Biochemist: How does an antibody grip a surface where hydrophobic side chains lie among acids, bases and histidines? It must cover the greasy parts without stranding a charge away from water. Our target is a rhodanese domain-containing protein from Eggerthellales, and our binder is an antibody Fv, numbered sequentially along each chain.

Target: MAAQIVDAQFVRSHIGKLPIIDVRPAELYDEGHIPTAINVCVADFDRYGAEEADEFSKECRRHAFTEECPIIVYCQVGRHAKQACDLLEAEGYQHLYLYLGSFDDWASDPENPIEK

Starting design: VH: QVQLQESGPGLVKPSETLSLTCTVSGGSISSDVYIWGWIRQPPGKGLEWIGSIFHSGSTSYNPSLKSRVTISVDTSKNQFSLKMNSMTAADTAVYYCARLDPSIIYRGRGLFVMSLAYWGQGTLVTVSS VL: QSALTQPPSVSGAPGQRVAISCTGSSANFGPGNFIHWYQQLPRTAPKLLIYGNDQRPSGVPDRFSGSQSGTSASLVITGLQPEDEADYFCQSTDRRLRAKVFGTGTKVTVL

The two are predicted to dock like this:
């Protein structure tokens, strides 16, 4: 049940239809994010082990994402979004869409809407 | 409007395999948004979740039934199916197919939940010699 | 697997208020875990009545309301009508079992 890689067109067509999780720091989220995205911040995936993974999972549950719900995950450039998908998969999330191009790709097209 | 219709045998002998099909109309089973489920209800009793499937083939099963249940999808026929092995009298029930829908709840930010929004009419399966 | 516990029956006269409890454990309740309610009229399929603890789908009268606190949820029917005579089931996810679980069911009788 590995995350499925999706592109900007997939994300655009599912705004308002699927949860979109932005795993960037809150400051970047506040400067601009994909419409309807919810910020679920993890400070630094690269430094953290099980304790930080547990905090990420608790934060996701506060946003009421059931394990069955299909979820789009993105970050700035894709690497942290992939790490977030790996953590969510380990917690039993079954239908993950990894927007690998993430916000850099999104923002590179002026036709893509950005919400503040 | 989406409609779901169960089909299959109404009578199954003990130890045999139940095979049911749910035909989806008014919508596509290949949706990236919806999840497809099976639920059963013994006569005069409560509801029991059997399992669910996403159009990719990814499944989730009730742990108490997992060893004898297989759910599958046939996107070319817009159908999903249930197989349940080793049937006993305790498996006599009305079997429902259903669609799980995401819904947004607004409490400052959007929160998503999945609920069983559309149900088939149900089909009675009796396990008897 | 644990079922959510509901009273087997409740009754009321037309126009009265009835309440149906749904109780479970911390595995069935908590942040990010929601209670849904289904109405089952005699000899029909269940119908989604309340989702997300307290949200009504389009077409469900506002005399139906839901709430959740602690390890308990409640469905309240005000202005009870004859057509409300049905079985009512709560449903959540048991996070320990990773399974959907339904309540034991409550028959509402209109006197």
């Amino acid at each position: 049940m590995a995350a499925q890689i999706v592109d900007a067109q997939f994300v655009r067509s599912h705004i308002g239809k699927l949860p979109i999780i932005d795993v960037r720091p809150a400051e970047l989220y506040d400067e601009g994010h994909i419409p309807t995205a919810i910020n679920v911040c993890v400070a630094d995936f690269d430094r953290y082990g099980a304790e930080e993974a547990d905090e990420f999972s608790k934060e996701c549950r506060r946003h009421a994402f059931t394990e069955e719900c299909p979820i789009i995950v993105y970050c700035q450039v894709g690497r942290h979004a992939k790490q977030a998908c790996d953590l969510l998969e380990a917690e039993g999330y079954q239908h993950l869409y990894l927007y690998l191009g993430s916000f850099d790709d999104w923002a590179s097209d002026p036709e893509n809407p950005i919400e503040k | 409007q989406v409609q779901l219709q169960e089909s299959g045998p109404g009578l199954v002998k003990p130890s045999e395999t139940l095979s049911l099909t749910c035909t989806v109309s008014g919508g596509s089973i290949s949706s990236d948004v919806y999840i497809w489920g099976w639920i059963r209800q013994p006569p005069g009793k409560g509801l029991e979740w059997i399992g669910s499937i996403f159009h990719s083939g990814s499944t989730s099963y009730n742990p108490s039934l997992k060893s004898r249940v297989t759910i599958s999808v046939d996107t070319s026929k817009n159908q999903f199916s249930l197989k349940m092995n080793s049937m006993t009298a305790a498996d006599t029930a009305v079997y429902y197919c259903a669609r799980l829908d995401p819904s947004i709840i607004y409490r400052g930010r959007g929160l998503f939940v999945m609920s069983l929004a559309y149900w088939g009419q149900g089909t009675l399966v009796t396990v008897s010699s | 697997q644990s079922a959510l516990t509901q009273p087997p029956s409740v009754s009321g006269a037309p126009g009265q208020r009835v309440a149906i409890s749904c109780t479970g454990s911390s595995a069935n309740f908590g942040p990010g875990n929601f209670i849904h309610w289904y109405q089952q009229l005699p000899r029909t399929a269940p119908k989604l009545l309340i989702y997300g603890n307290d949200q009504r789908p389009s077409g469900v009268p506002d005399r139906f309301s839901g709430s959740q606190s602690g390890t308990s949820a409640s469905l309240v029917i005000t202005g009870l009508q004859p057509e409300d005579e049905a079985d009512y089931f709560c449903q959540s996810t048991d996070r320990r079992l990773r399974a959907k679980v339904f309540g034991t069911g409550t028959k509402v009788t209109v006197l």

Structural biologist: Every structure and outcome here is a computed view of the interface, not a laboratory measurement.

Biochemist: Is the first substitution, heavy-chain I35K, deleterious to binding?

Structural biologist: Yes, it is predicted to be severely deleterious. Ile35, in CDR-H1, rests against target Glu68 and His95. Lysine might seem to suit that glutamate, but no reliable complex emerges, so the cost of burying a charge is only a possible explanation.

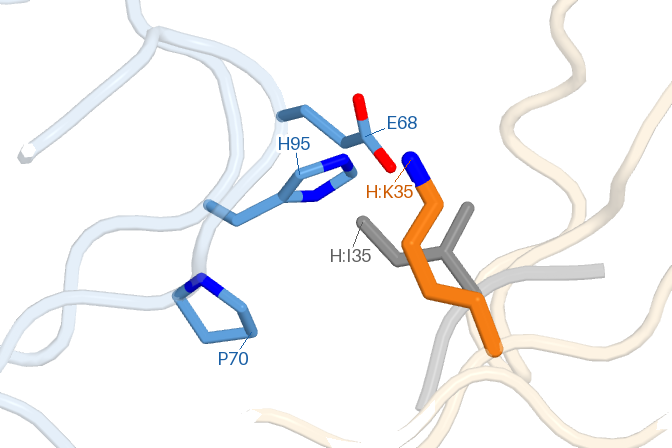
Heavy-chain I35K, with the old side chain gray, the new one orange, and target Glu68, Pro70 and His95 blue. The close-ups each come from a single predicted structure, whose polar contacts are dashed; the text counts only contacts that most of the models share.

Biochemist: Should heavy-chain I35L bind worse than the starting design?

Structural biologist: No, its predicted binding is about the same. Leucine lies against target Pro70 instead of Glu68 and His95, suggesting that another aliphatic shape can fit here. We keep isoleucine.

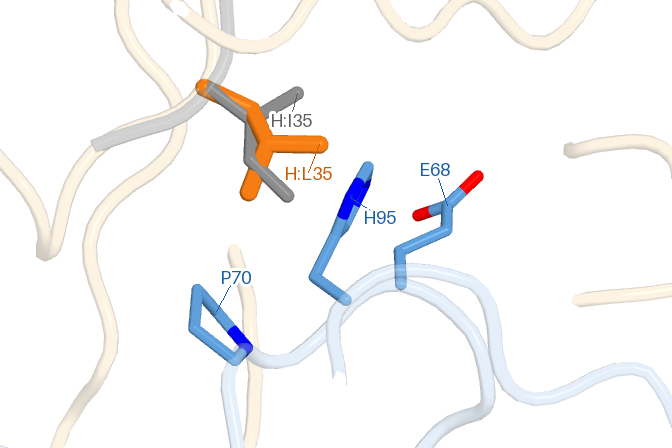
Heavy-chain I35L beside target Glu68, Pro70 and His95.

Biochemist: Does heavy-chain D32M with light-chain K100E make a poorer binder?

Structural biologist: Yes, a far poorer one in the prediction. Heavy-chain Asp32 touches target Phe10 and hydrogen-bonds to Tyr97, while light-chain Lys100 forms a salt bridge with target Glu68. The variant has no trustworthy placement. Losing the hydrogen bond or confronting an acid with another acid could each be responsible.

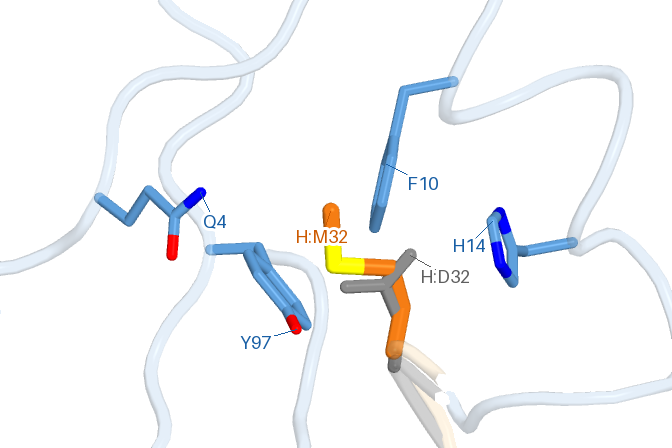
Heavy-chain D32M near target Gln4, Phe10, His14 and Tyr97.

Biochemist: Sort heavy-chain R109G plus L111T into a bin: stronger, weaker or no change.

Structural biologist: Stronger, as modelled, and both carry forward. In CDR-H3, position 109 only grazes the target before and after, while Thr111 sits more lightly than leucine did against target His63 and Ala64. The backbones of heavy-chain Gly110 and Phe112 gain hydrogen bonds to target His63, though light-chain Gly32 loses one to target Arg61. Smaller side chains may let the loop settle, but neither substitution earns separate credit.

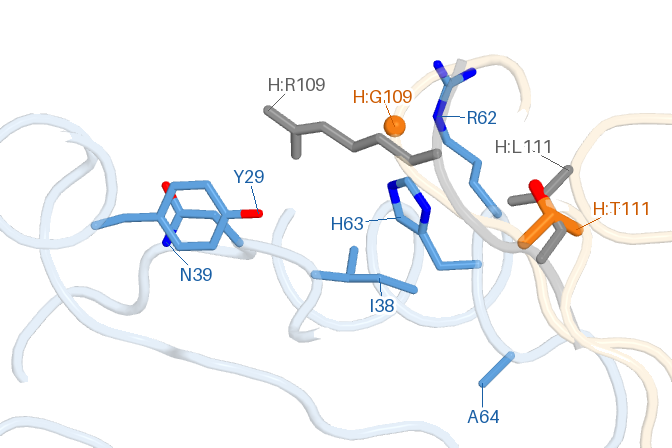
Heavy-chain R109G and L111T with target Ile38, Arg62, His63 and Ala64.

Biochemist: Is adding heavy-chain M114R deleterious?

Structural biologist: No, it is predicted to be advantageous, and it joins the best design so far. Both side chains lean on target Cys69, and arginine gains no salt bridge. Elsewhere, heavy-chain Ser58 gains a hydrogen bond to target Gln94 and heavy-chain Ile104 meets target Thr36, while the recent backbone bonds to target His63 disappear. The benefit may be indirect.

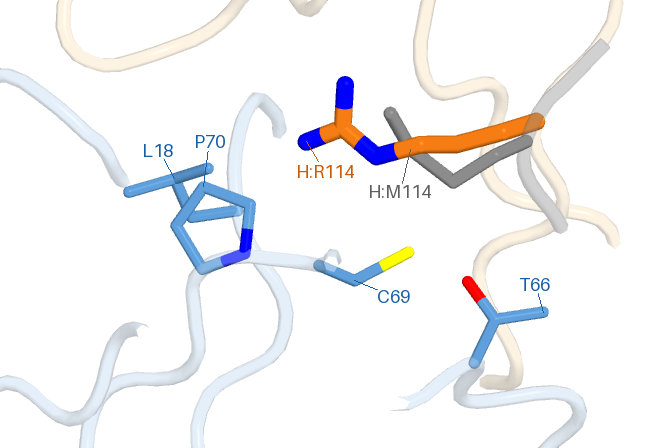
Heavy-chain M114R among target Leu18, Thr66, Cys69 and Pro70.

Biochemist: In deciding what to keep, should we expect heavy-chain I104F with T111L to bind worse?

Structural biologist: No, expect about the same binding, so neither is kept. Phe104 extends the contact with target Thr36 to Ile38. Leu111 still touches target His63 but cannot supply the hydrogen bond that threonine now makes there. Other hydrogen bonds come and go, and the changes may cancel.

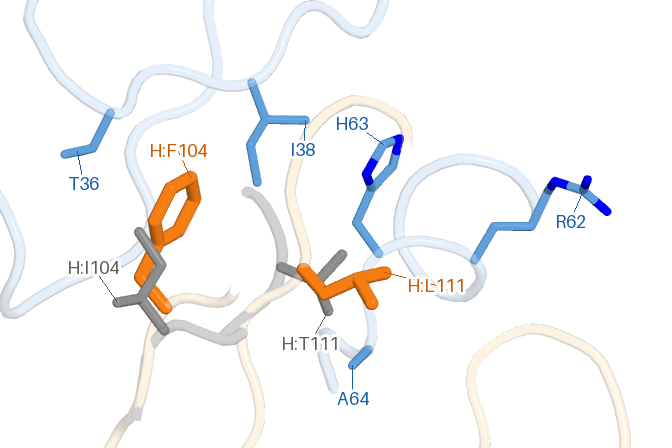
Heavy-chain I104F and T111L with target Thr36, Ile38 and His63.

Biochemist: Is the heavy-chain P102A plus T111F variant a poorer binder?

Structural biologist: Yes, it is computed to be much poorer. Position 102 only brushes target Lys17 either way. Phe111 presses against target Arg62 and His63 without threonine's hydrogen bond. Leucine lacks that bond too, so ring bulk, or a loop loosened by losing proline, seems a likelier cause.

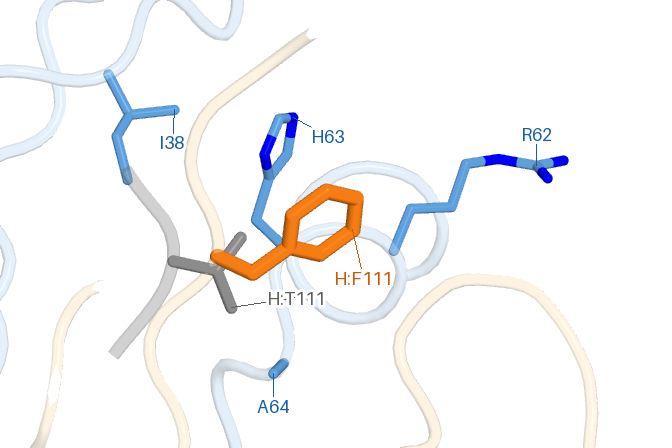
Heavy-chain T111F beside target Ile38, Arg62, His63 and Ala64.

Biochemist: Which bin takes heavy-chain G108L: stronger, weaker or unchanged?

Structural biologist: Stronger, by prediction, making this the best design so far. Glycine skims target Tyr29, Thr36 and Glu115, whereas leucine has no lasting target contact. Light-chain Gly32 gains a backbone hydrogen bond to target Arg62, and heavy-chain Gly110 loses one to target Thr36. These contacts do not clearly explain the gain; perhaps leucine restricts a flexible loop.

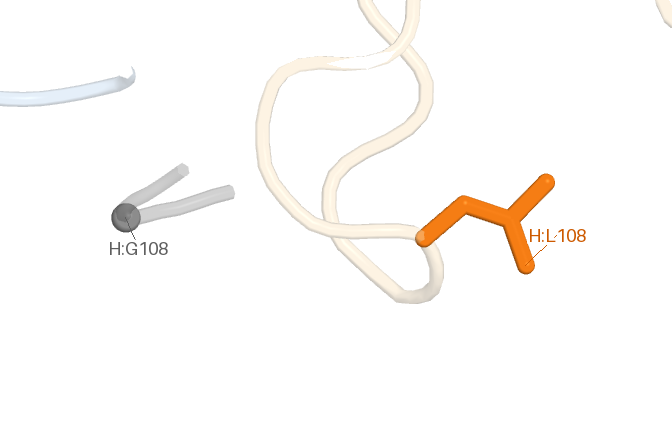
Heavy-chain G108L, with the old binder laid onto the new pose and no target residue near enough to draw.

Biochemist: Is heavy-chain I35R harmful to binding?

Structural biologist: Yes, the predicted harm is large. Ile35 now nestles against target Glu68 and Cys69, and arginine yields no dependable complex. Taken with lysine and leucine, this suggests the position suits a compact hydrophobic group over a long cation.

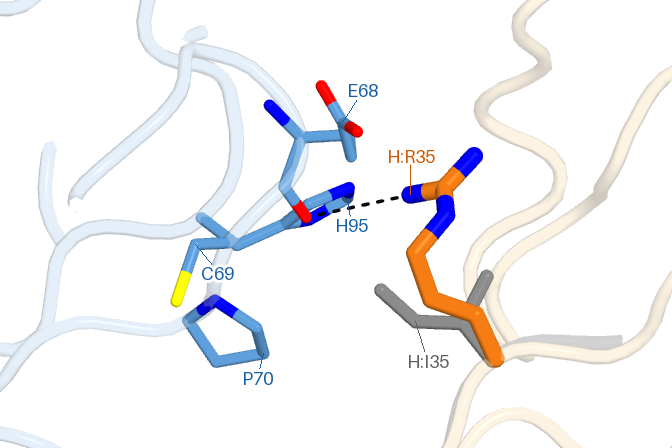
Heavy-chain I35R near target Glu68, Cys69, Pro70 and His95.

Biochemist: Should heavy-chain F112L bind worse than the best design so far?

Structural biologist: Yes, far worse, as modelled. Phe112 spans target Gly16, Lys17, Leu18 and Pro19. Leucine gives up Gly16, and heavy-chain Asp32 loses its hold on target Phe10 and Tyr97. The broad ring may help position the neighbouring loop as well as its own.

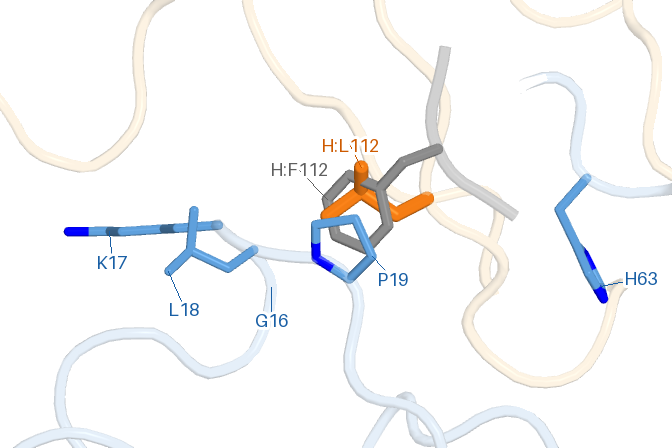
Heavy-chain F112L against target Gly16, Lys17, Leu18 and Pro19.

Biochemist: Does heavy-chain S56Q give a poorer binder?

Structural biologist: No, a predicted equivalent, so serine stays. Ser56, in CDR-H2, hardly reaches target His95. The longer glutamine hydrogen-bonds to target Gln4 and Tyr97, but heavy-chain Ser52 loses its bond to target Glu68, possibly offsetting the gain.

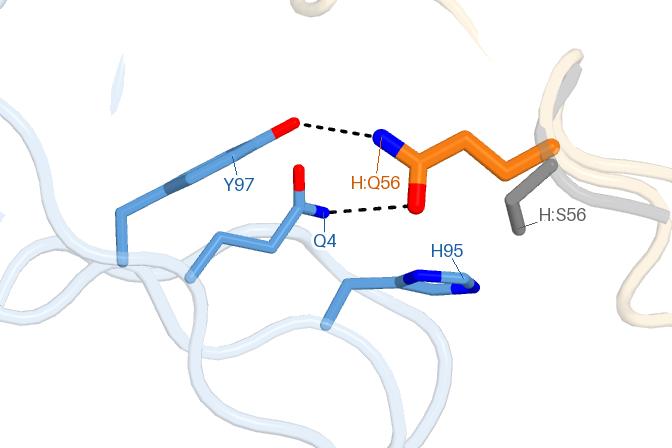
Heavy-chain S56Q with target Gln4, His95 and Tyr97.

Biochemist: How would you sort heavy-chain D32I: stronger, weaker or no change?

Structural biologist: Much weaker, the prediction says. Aspartate lies against target Phe10 and Tyr97 and hydrogen-bonds to the tyrosine. Isoleucine contacts target Phe10, His14 and Leu18, but hydrophobic contact apparently cannot replace that polar link.

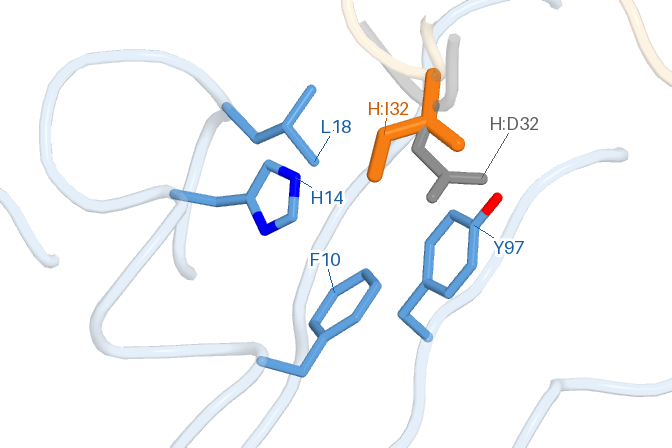
Heavy-chain D32I among target Phe10, His14, Leu18 and Tyr97.

Biochemist: Is light-chain G32S deleterious?

Structural biologist: Yes, it is expected to be strongly deleterious. This CDR-L1 glycine makes a backbone-to-backbone hydrogen bond with target Arg62, whereas serine merely rests against that residue. The bond may need the close approach or backbone angles that glycine allows.

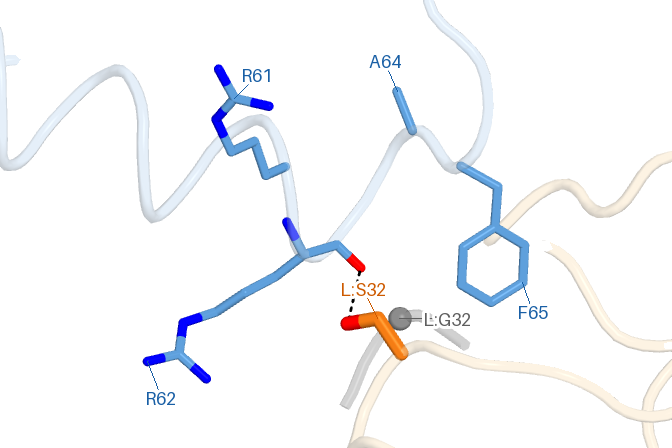
Light-chain G32S beside target Arg61, Arg62, Ala64 and Phe65.

Biochemist: The next step is heavy-chain T111Y. Is that a poorer binder?

Structural biologist: Yes, its modelled binding is far poorer. Tyrosine keeps the contact with target His63, but heavy-chain Asp32 loses its packing against target Phe10 and Tyr97, and heavy-chain Phe112 leaves target Gly16. A ring here may shift the wider interface, consistent with the earlier Phe111 variant.

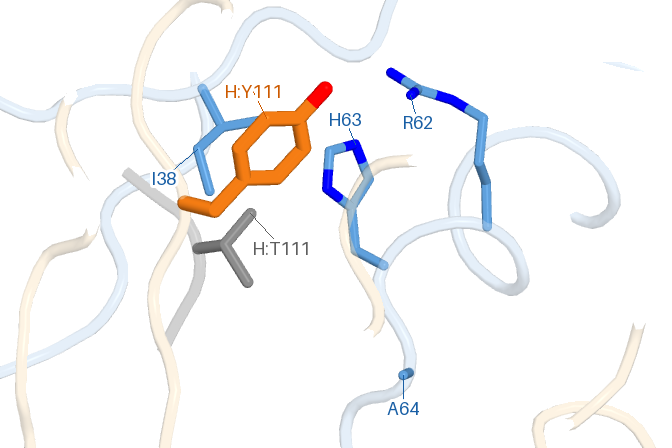
Heavy-chain T111Y near target Ile38, Arg62, His63 and Ala64.

Biochemist: Should we expect heavy-chain F54H to bind worse?

Structural biologist: Yes, it is predicted to bind worse. Either ring sits on target Pro70 and His95. Nearby heavy-chain serines gain contacts, but Ser52 loses its hydrogen bond to target Glu68. The more polar histidine is probably a less suitable cover for proline's hydrocarbon ring.

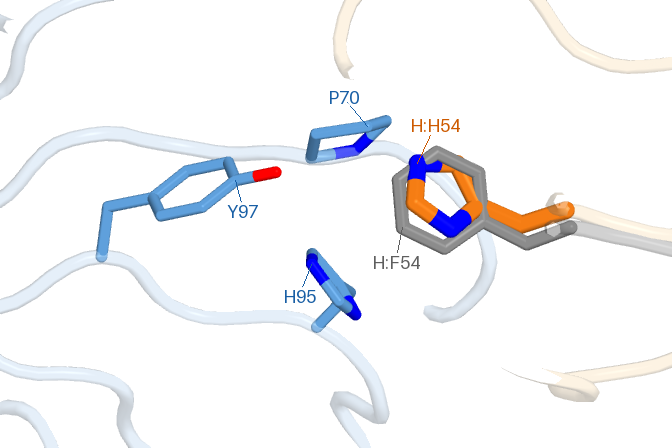
Heavy-chain F54H with target Pro70, His95 and Tyr97.

Biochemist: Where does heavy-chain T111G fall: stronger, weaker or unchanged?

Structural biologist: Far weaker, as computed. Threonine fits against target His63, which glycine scarcely reaches. Neighbouring backbone groups gain hydrogen bonds to that histidine, yet heavy-chain Phe112 again leaves target Gly16. With both rings also faring badly, a medium-sized side chain seems to fit best.

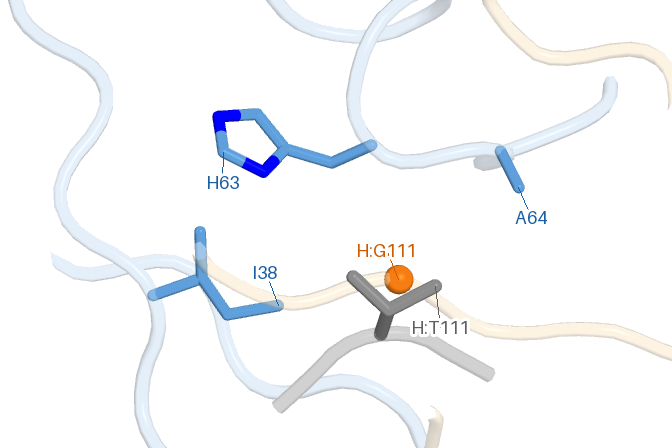
Heavy-chain T111G beside target Ile38, His63 and Ala64.

Biochemist: Which design comes out best overall?

Structural biologist: The one carrying heavy-chain G108L, R109G, L111T and M114R, all in CDR-H3. It is predicted to bind far better than the start, with a confidently modelled interface.

Final design: VH: QVQLQESGPGLVKPSETLSLTCTVSGGSISSDVYIWGWIRQPPGKGLEWIGSIFHSGSTSYNPSLKSRVTISVDTSKNQFSLKMNSMTAADTAVYYCARLDPSIIYRLGGTFVRSLAYWGQGTLVTVSS VL: QSALTQPPSVSGAPGQRVAISCTGSSANFGPGNFIHWYQQLPRTAPKLLIYGNDQRPSGVPDRFSGSQSGTSASLVITGLQPEDEADYFCQSTDRRLRAKVFGTGTKVTVL

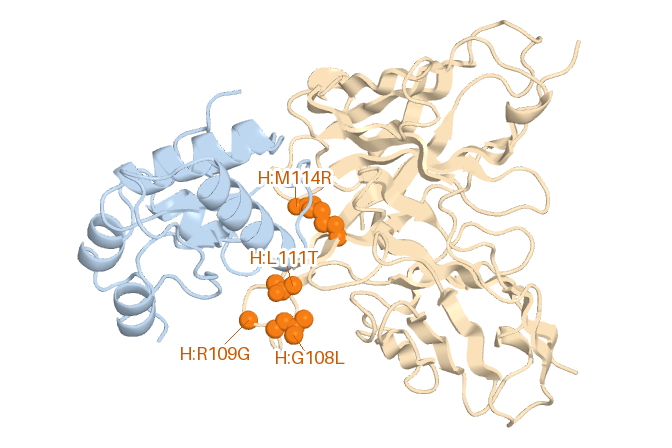
The whole final complex, with the target pale blue, the binder pale orange, and side chains that differ from the start as orange spheres.

Biochemist: So what does this target want from a binder?

Structural biologist: The predictions favor hydrophobic contacts framed by specific polar ones. On the heavy chain, that means Phe112 across target Gly16 to Pro19, Phe54 on target Pro70 and His95, isoleucine or leucine at 35, and Asp32 bonded to target Tyr97. In CDR-H3 they favor Leu108, Arg114, and Gly109 together with a modest side chain such as Thr111 beside target His63. On the light chain they favor Gly32 against the target backbone, while Arg98 and Lys100 pair with target Glu67 and Glu68, although neither salt bridge is tested alone.

They disfavor long cations at heavy-chain 35, a hydrophobic replacement for heavy-chain Asp32, rings or glycine at heavy-chain 111, smaller or more polar replacements for the two phenylalanines, and even a serine at light-chain 32.